# Redesigning a minibinder against a NAC domain-containing protein

The starting design is a 74-residue minibinder, and its target is a NAC domain-containing protein from the Brassicaceae.

Target sequence: MMKSRRDQSIEDAIVANYLKMMIDNVIVWPRHFLRSQDVYCKNPWTLFVTRDPMVLQAGGYFFVNRSVNSGKTDGCEYGCWRIIGRDKVIKSVTTGKILGLKKVYKFCKTEEPRSFIKFVEMEKRRARDKRIWAMEEYRFASAWKQDYVICKIRLLDPQPFEYMLSHHIRGYYK

Starting binder sequence: SLSKKQLEELSDLQFFALQILDKRERGEGDDDDEDAFSSALASFMADVAASSGSSVSSTSFSLEDLFRFADSIQ

The binder meets the target through its first and third helices. The first lies along the target's Asp7, Glu11, Ile14, Tyr18 and Met21, while the third reaches the target's Ala13, Asn17 and the loop from Ser92 to Thr94. Salt bridges flank these contacts.

All structures and effects on binding described here are computational predictions, not measurements. Each trial mutates the best binder so far, called the template.

## Aspartate in place of Leu18, tyrosine in place of Phe67

With aspartate in place of Leu18 and tyrosine in place of Phe67, predicted binding deteriorates sharply versus the template. In the first helix, Leu18 nestles among the target's Glu11, Ile14, Val15, Tyr18 and Tyr61. In the third, Phe67 covers the target's Ala13 and Ser92 to Thr94. The variant has no reliable bound structure. A carboxylate probably suits the largely nonpolar site at 18 poorly, but this trial cannot separate the mutations. Neither is kept.

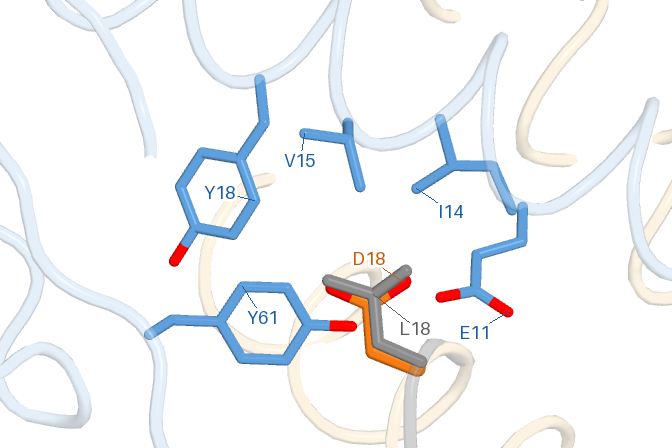
Aspartate in place of Leu18, overlaid on the template's pose near target Glu11, Ile14, Val15, Tyr18 and Tyr61, with the old side chain gray, the new one orange and target residues blue. Dashes in these pictures mark polar contacts in a single prediction; some don't hold up in repeat predictions, and the text doesn't count them.

## Isoleucine in place of Phe15

Relative to the template, isoleucine in place of Phe15 makes the predicted interaction neither stronger nor weaker. The first-helix phenylalanine touches the target's Tyr18, His32 and Phe33, whereas isoleucine touches Pro30 and Phe33. The binder's Leu18 and Leu21 gain packing, and its Asp12 loses a salt bridge to target Arg31. An aromatic ring seems dispensable here, but the template stays unchanged.

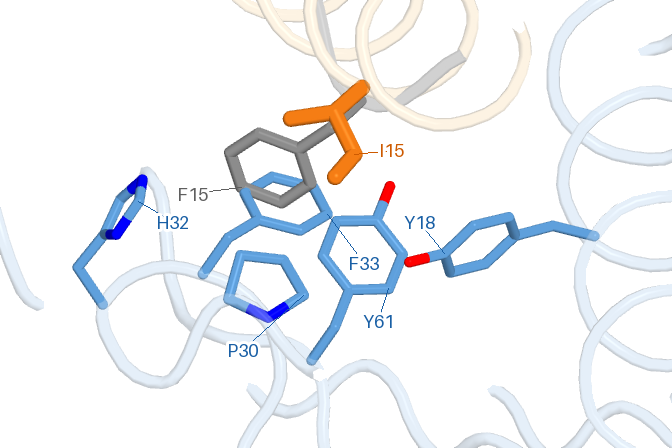
Isoleucine in place of Phe15, with target Tyr18, Pro30, His32 and Phe33.

## Tryptophan in place of Leu18, tyrosine in place of Asp22

In the variant with tryptophan in place of Leu18 and tyrosine in place of Asp22, predicted recognition of the target is much poorer. Leu18 is closely surrounded, while Asp22, one helical turn along, only grazes the target's Ala58 and Lys152. No convincing complex emerges. Either large ring could crowd the interface, and both are discarded.

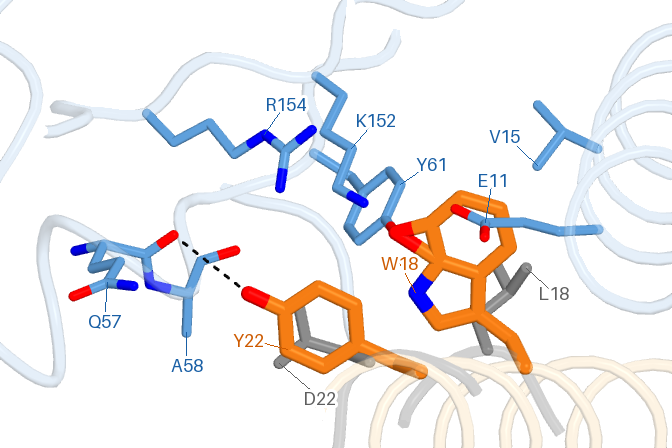
Tryptophan in place of Leu18 and tyrosine in place of Asp22, with target Glu11, Val15, Ala58, Tyr61 and Lys152.

## Tyrosine in place of Ala17

Benchmarked against the template, the variant with tyrosine in place of Ala17 ranks lower for predicted binding. The first-helix alanine just brushes target Ile14, whereas tyrosine packs against both Ile10 and Ile14. The binder's third helix also gains contacts, although its Phe67 loses target Ser92. The added packing does not explain the decline, and alanine stays.

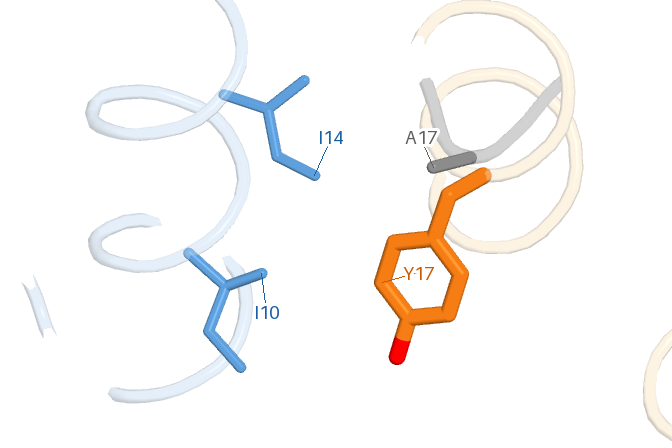
Tyrosine in place of Ala17, with target Ile10 and Ile14.

## Methionine in place of Gln14

Judged against the template, methionine in place of Gln14 gives a firmer predicted hold on the target. Glutamine, in the first helix, rests on the target's Ile14 and Tyr18. Methionine retains both and adds Asn17 and Met21, although the binder's Ser11 loses its packing against target Tyr18. A flexible, nonpolar chain probably suits this mostly hydrophobic helix face better than an amide does. This variant becomes the template.

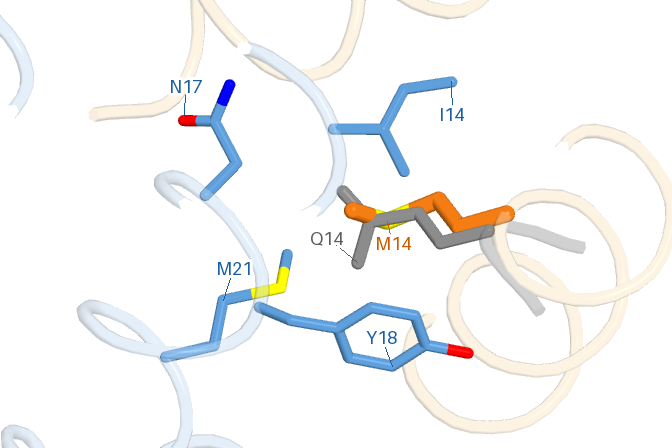
Methionine in place of Gln14, with target Ile14, Asn17, Tyr18 and Met21.

## Glutamine in place of Glu28

In terms of predicted binding, glutamine in place of Glu28 leaves the binder on par with the template. This loop position barely reaches target Met54 with either side chain, so its charge seems to matter little. The binder's Phe67 loses contact with target Thr94 at no evident cost. The mutation is not adopted.

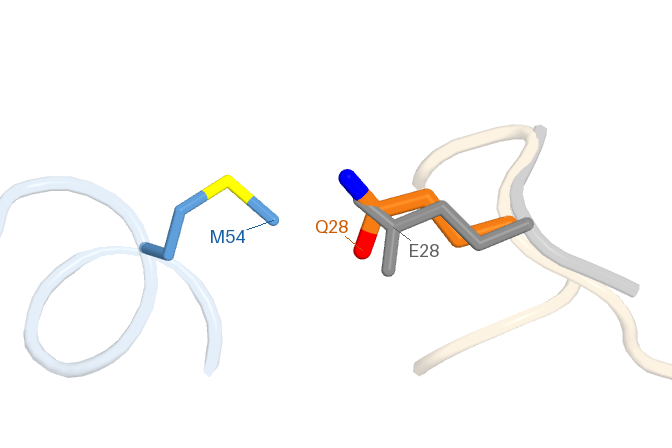
Glutamine in place of Glu28, with target Met54.

## Isoleucine in place of Phe15, asparagine in place of Gln74

With isoleucine in place of Phe15 and asparagine in place of Gln74, predicted binding improves over the template. Isoleucine keeps the target's Tyr18 and Phe33 and exchanges His32 and Tyr61 for Pro30. The binder's Leu18 shifts from target Tyr18 to Phe33, and its Asp12 again loses the salt bridge.

At the binder's C-terminus, glutamine packs against target Lys20. The shorter asparagine does so too, and also hydrogen-bonds to the side chain and backbone of target Asn17. These bonds are a plausible source of the gain, since isoleucine alone was neutral on an earlier template, but asparagine is not tested alone. Both mutations enter the template.

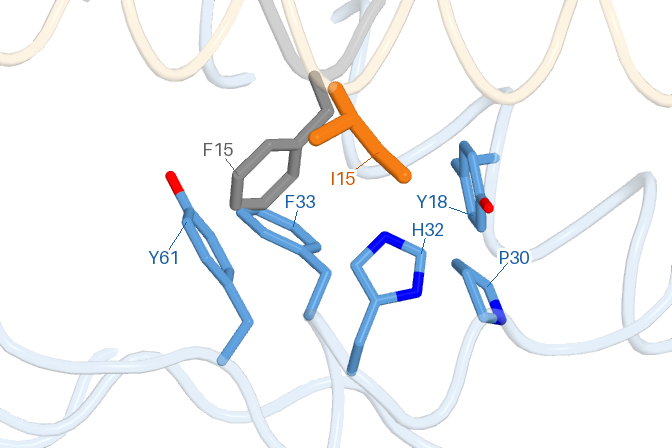
Isoleucine in place of Phe15, with target Tyr18, Pro30, His32, Phe33 and Tyr61.

## Arginine in place of Met14, glutamine in place of Asp71

Relative to the template, arginine in place of Met14 and glutamine in place of Asp71 make the predicted interaction far weaker. Met14 covers the target's Ile14, Asn17, Tyr18 and Met21, and Asp71 hydrogen-bonds from the third helix to the target's Asn17 and Ser92. The variant cannot be placed with confidence. Charge on the hydrophobic face, disrupted hydrogen bonds or both may be responsible. The template stands.

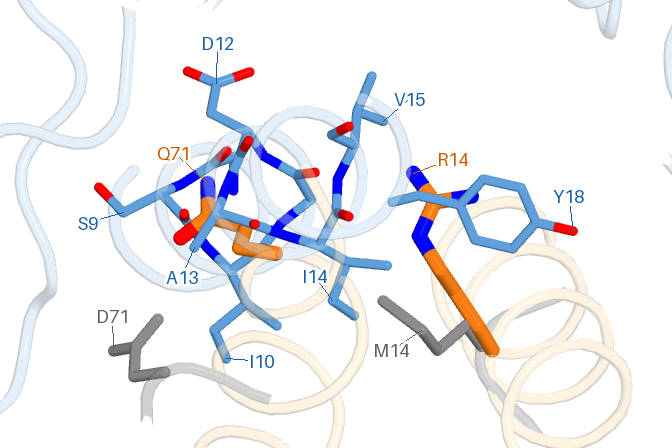
Arginine in place of Met14 and glutamine in place of Asp71, overlaid on the template's pose, with target Ala13, Ile14, Val15 and Tyr18.

## Methionine in place of Leu18, lysine in place of Leu21

In the variant with methionine in place of Leu18 and lysine in place of Leu21, predicted recognition is far poorer. These neighbors on the first helix form a continuous patch: Leu18 meets the target's Glu11, Ile14, Val15 and Phe33, and Leu21 meets its Asp7, Ile10 and Glu11. Although lysine might pair with the nearby acids, no dependable binding mode appears. The loss cannot be assigned to either mutation, and both leucines remain.

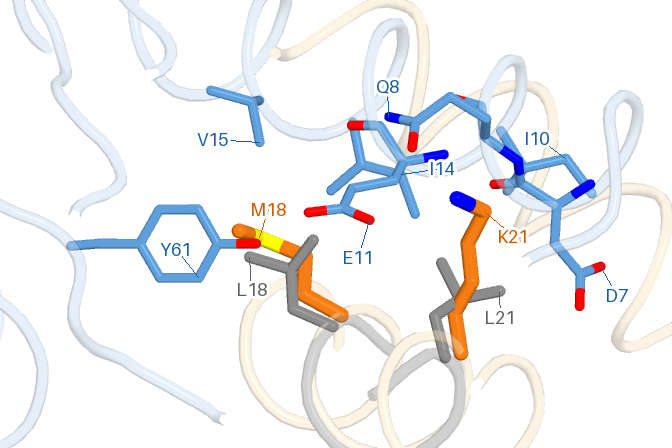
Methionine in place of Leu18 and lysine in place of Leu21, overlaid on the template's pose, with target Asp7, Ile10, Glu11, Ile14 and Val15.

## Alanine in place of Arg26

Benchmarked against the template, the variant with alanine in place of Arg26 ranks about equally for predicted binding. The first-helix arginine only skims the target's Met1, Met54 and Ala58, and alanine skims just Met1. The binder's Asp22 gains a salt bridge to target Lys152 but approaches the like-charged Glu11, and the binder's Asp71 loses its bond to target Asn17. These changes may offset one another. Arginine is retained.

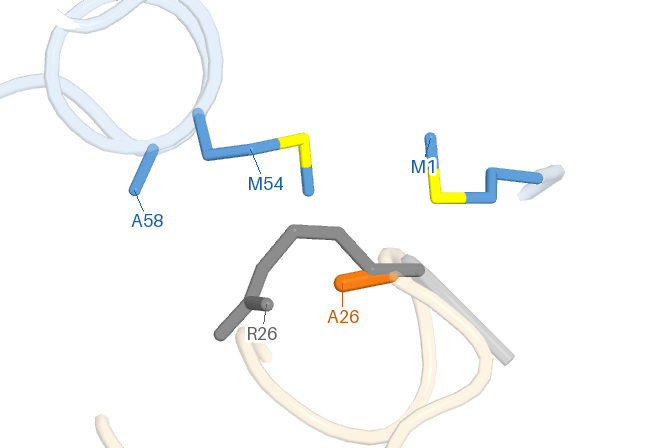
Alanine in place of Arg26, with target Met1, Met54 and Ala58.

## Threonine in place of Ser57

Judged against the template, threonine in place of Ser57 gives a predicted hold that is neither firmer nor looser. Neither residue makes lasting contact with the target from this loop, which probably explains why the extra methyl group matters so little. Serine stays.

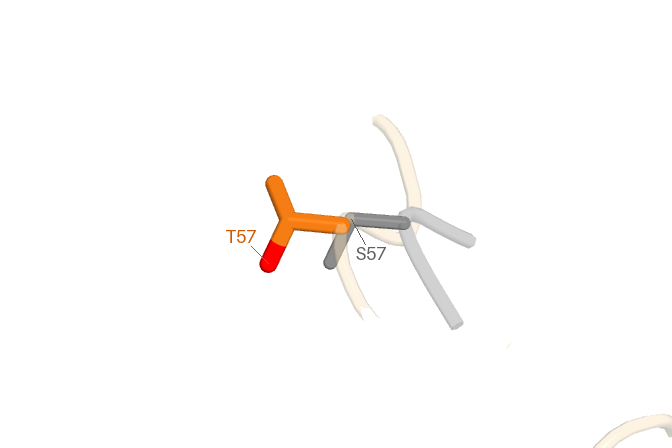
Threonine in place of Ser57, with no target residue close enough to draw.

## Phenylalanine in place of Leu18

In terms of predicted binding, phenylalanine in place of Leu18 makes the binder far inferior to the template. The ring keeps the target's Ile14, Val15 and Phe33 but loses Glu11. The binder's Ser11 and Leu21 lose packing against target Tyr18 and Ile10, respectively, and its Arg24 comes near the like-charged target Arg6. The rigid ring probably unseats the helix, suggesting that this site demands shape as well as hydrophobicity. Leucine is kept.

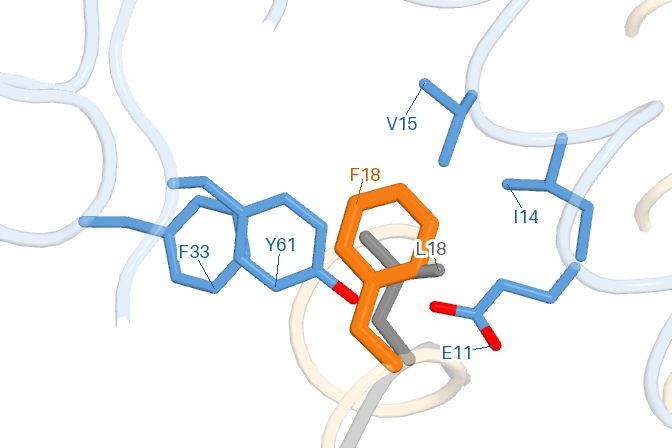
Phenylalanine in place of Leu18, with target Glu11, Ile14, Val15, Phe33 and Tyr61.

## Glutamine in place of Phe67

With glutamine in place of Phe67, predicted binding improves over the template. Phenylalanine now packs against the target's Ile10, Val93 and Thr94, and glutamine trades Thr94 for Ala13. A slimmer, polar side chain may fit better between the target's helix and loop, although the contacts alone do not account for the gain. The mutation joins the template.

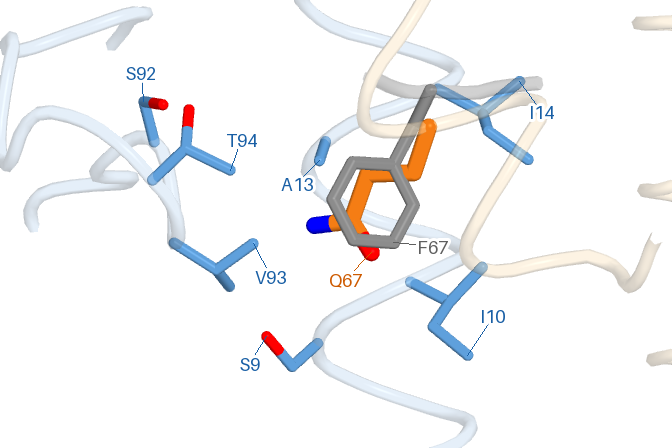
Glutamine in place of Phe67, with target Ile10, Ala13, Val93 and Thr94.

## Aspartate in place of Leu18

Relative to the template, aspartate in place of Leu18 makes the predicted interaction much weaker. Leucine's packing against the target's Glu11, Ile14, Val15 and Phe33 gives way to no credible complex. Aspartate would bury a charge among nonpolar groups and beside another acid. Its effect alone suggests that it could also account for the first trial's result. It is discarded.

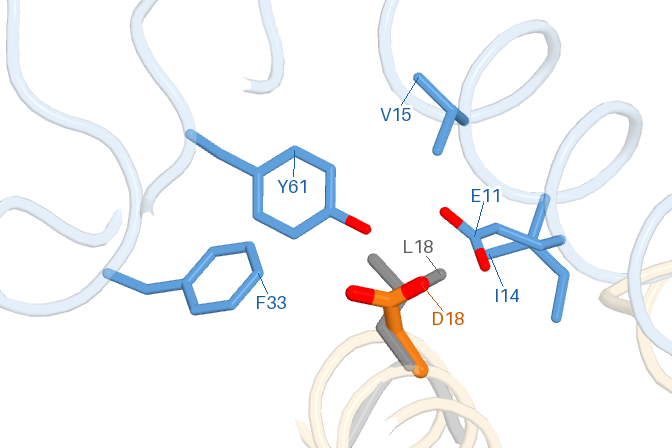
Aspartate in place of Leu18, overlaid on the template's pose, with target Glu11, Ile14, Val15, Phe33 and Tyr61.

## Isoleucine in place of Leu66

In the variant with isoleucine in place of Leu66, predicted recognition is essentially intact. Both isomers only graze target Ile14 from the third helix. The binder's Glu64 gains the target's Val93 and Thr94, its Gln67 moves from target Ile10 to Ile14, and its Asp71 loses packing against target Ser92. These shifts bring no evident benefit, and leucine stays.

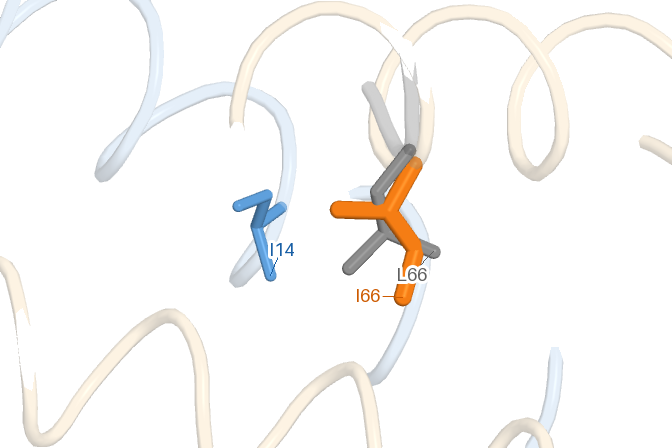
Isoleucine in place of Leu66, with target Ile14.

## The resulting design

The best design carries methionine in place of Gln14, isoleucine in place of Phe15, glutamine in place of Phe67 and asparagine in place of Gln74. Its predicted binding is far better than that of the starting design, and its interface is modelled with confidence.

Final binder sequence: SLSKKQLEELSDLMIFALQILDKRERGEGDDDDEDAFSSALASFMADVAASSGSSVSSTSFSLEDLQRFADSIN

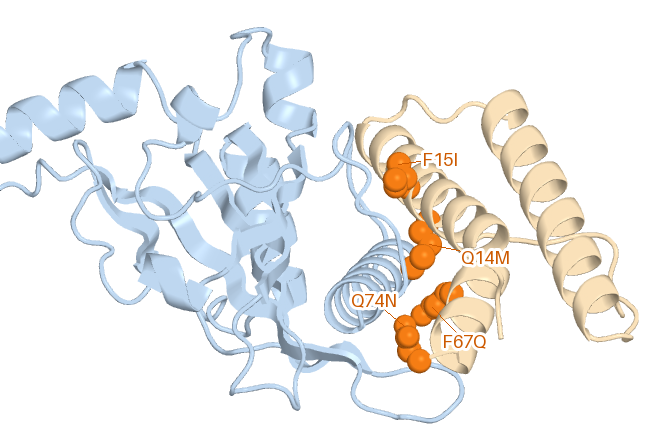
The final complex, with the target pale blue, the binder pale orange and the side chains that differ from the start as orange spheres.

## What the target asks of a binder

The predictions favor a closely fitted hydrophobic strip on the binder's first helix. Leucine at 18 meets the target's Ile14, Val15 and Phe33, and every variant replacing it fares far worse. Methionine at 14 spans the target's Ile14 to Met21, position 15 accepts isoleucine or phenylalanine, and leucine at 21 covers target Ile10.

Around this strip, the favored design is polar. Glutamine at 67 lies between the target's helix and loop, while aspartate at 71 and asparagine at 74 hydrogen-bond to target Asn17. The binder's Arg24, Glu25 and Glu64 form salt bridges, although no trial tests them.

The predictions argue against acidic or aromatic residues at 18 and tyrosine at 17. Positive charges at 14 and 21 are suspect, but appear only alongside other mutations. The substitutions tried at peripheral positions 26, 28, 57 and 66 offer no predicted gain.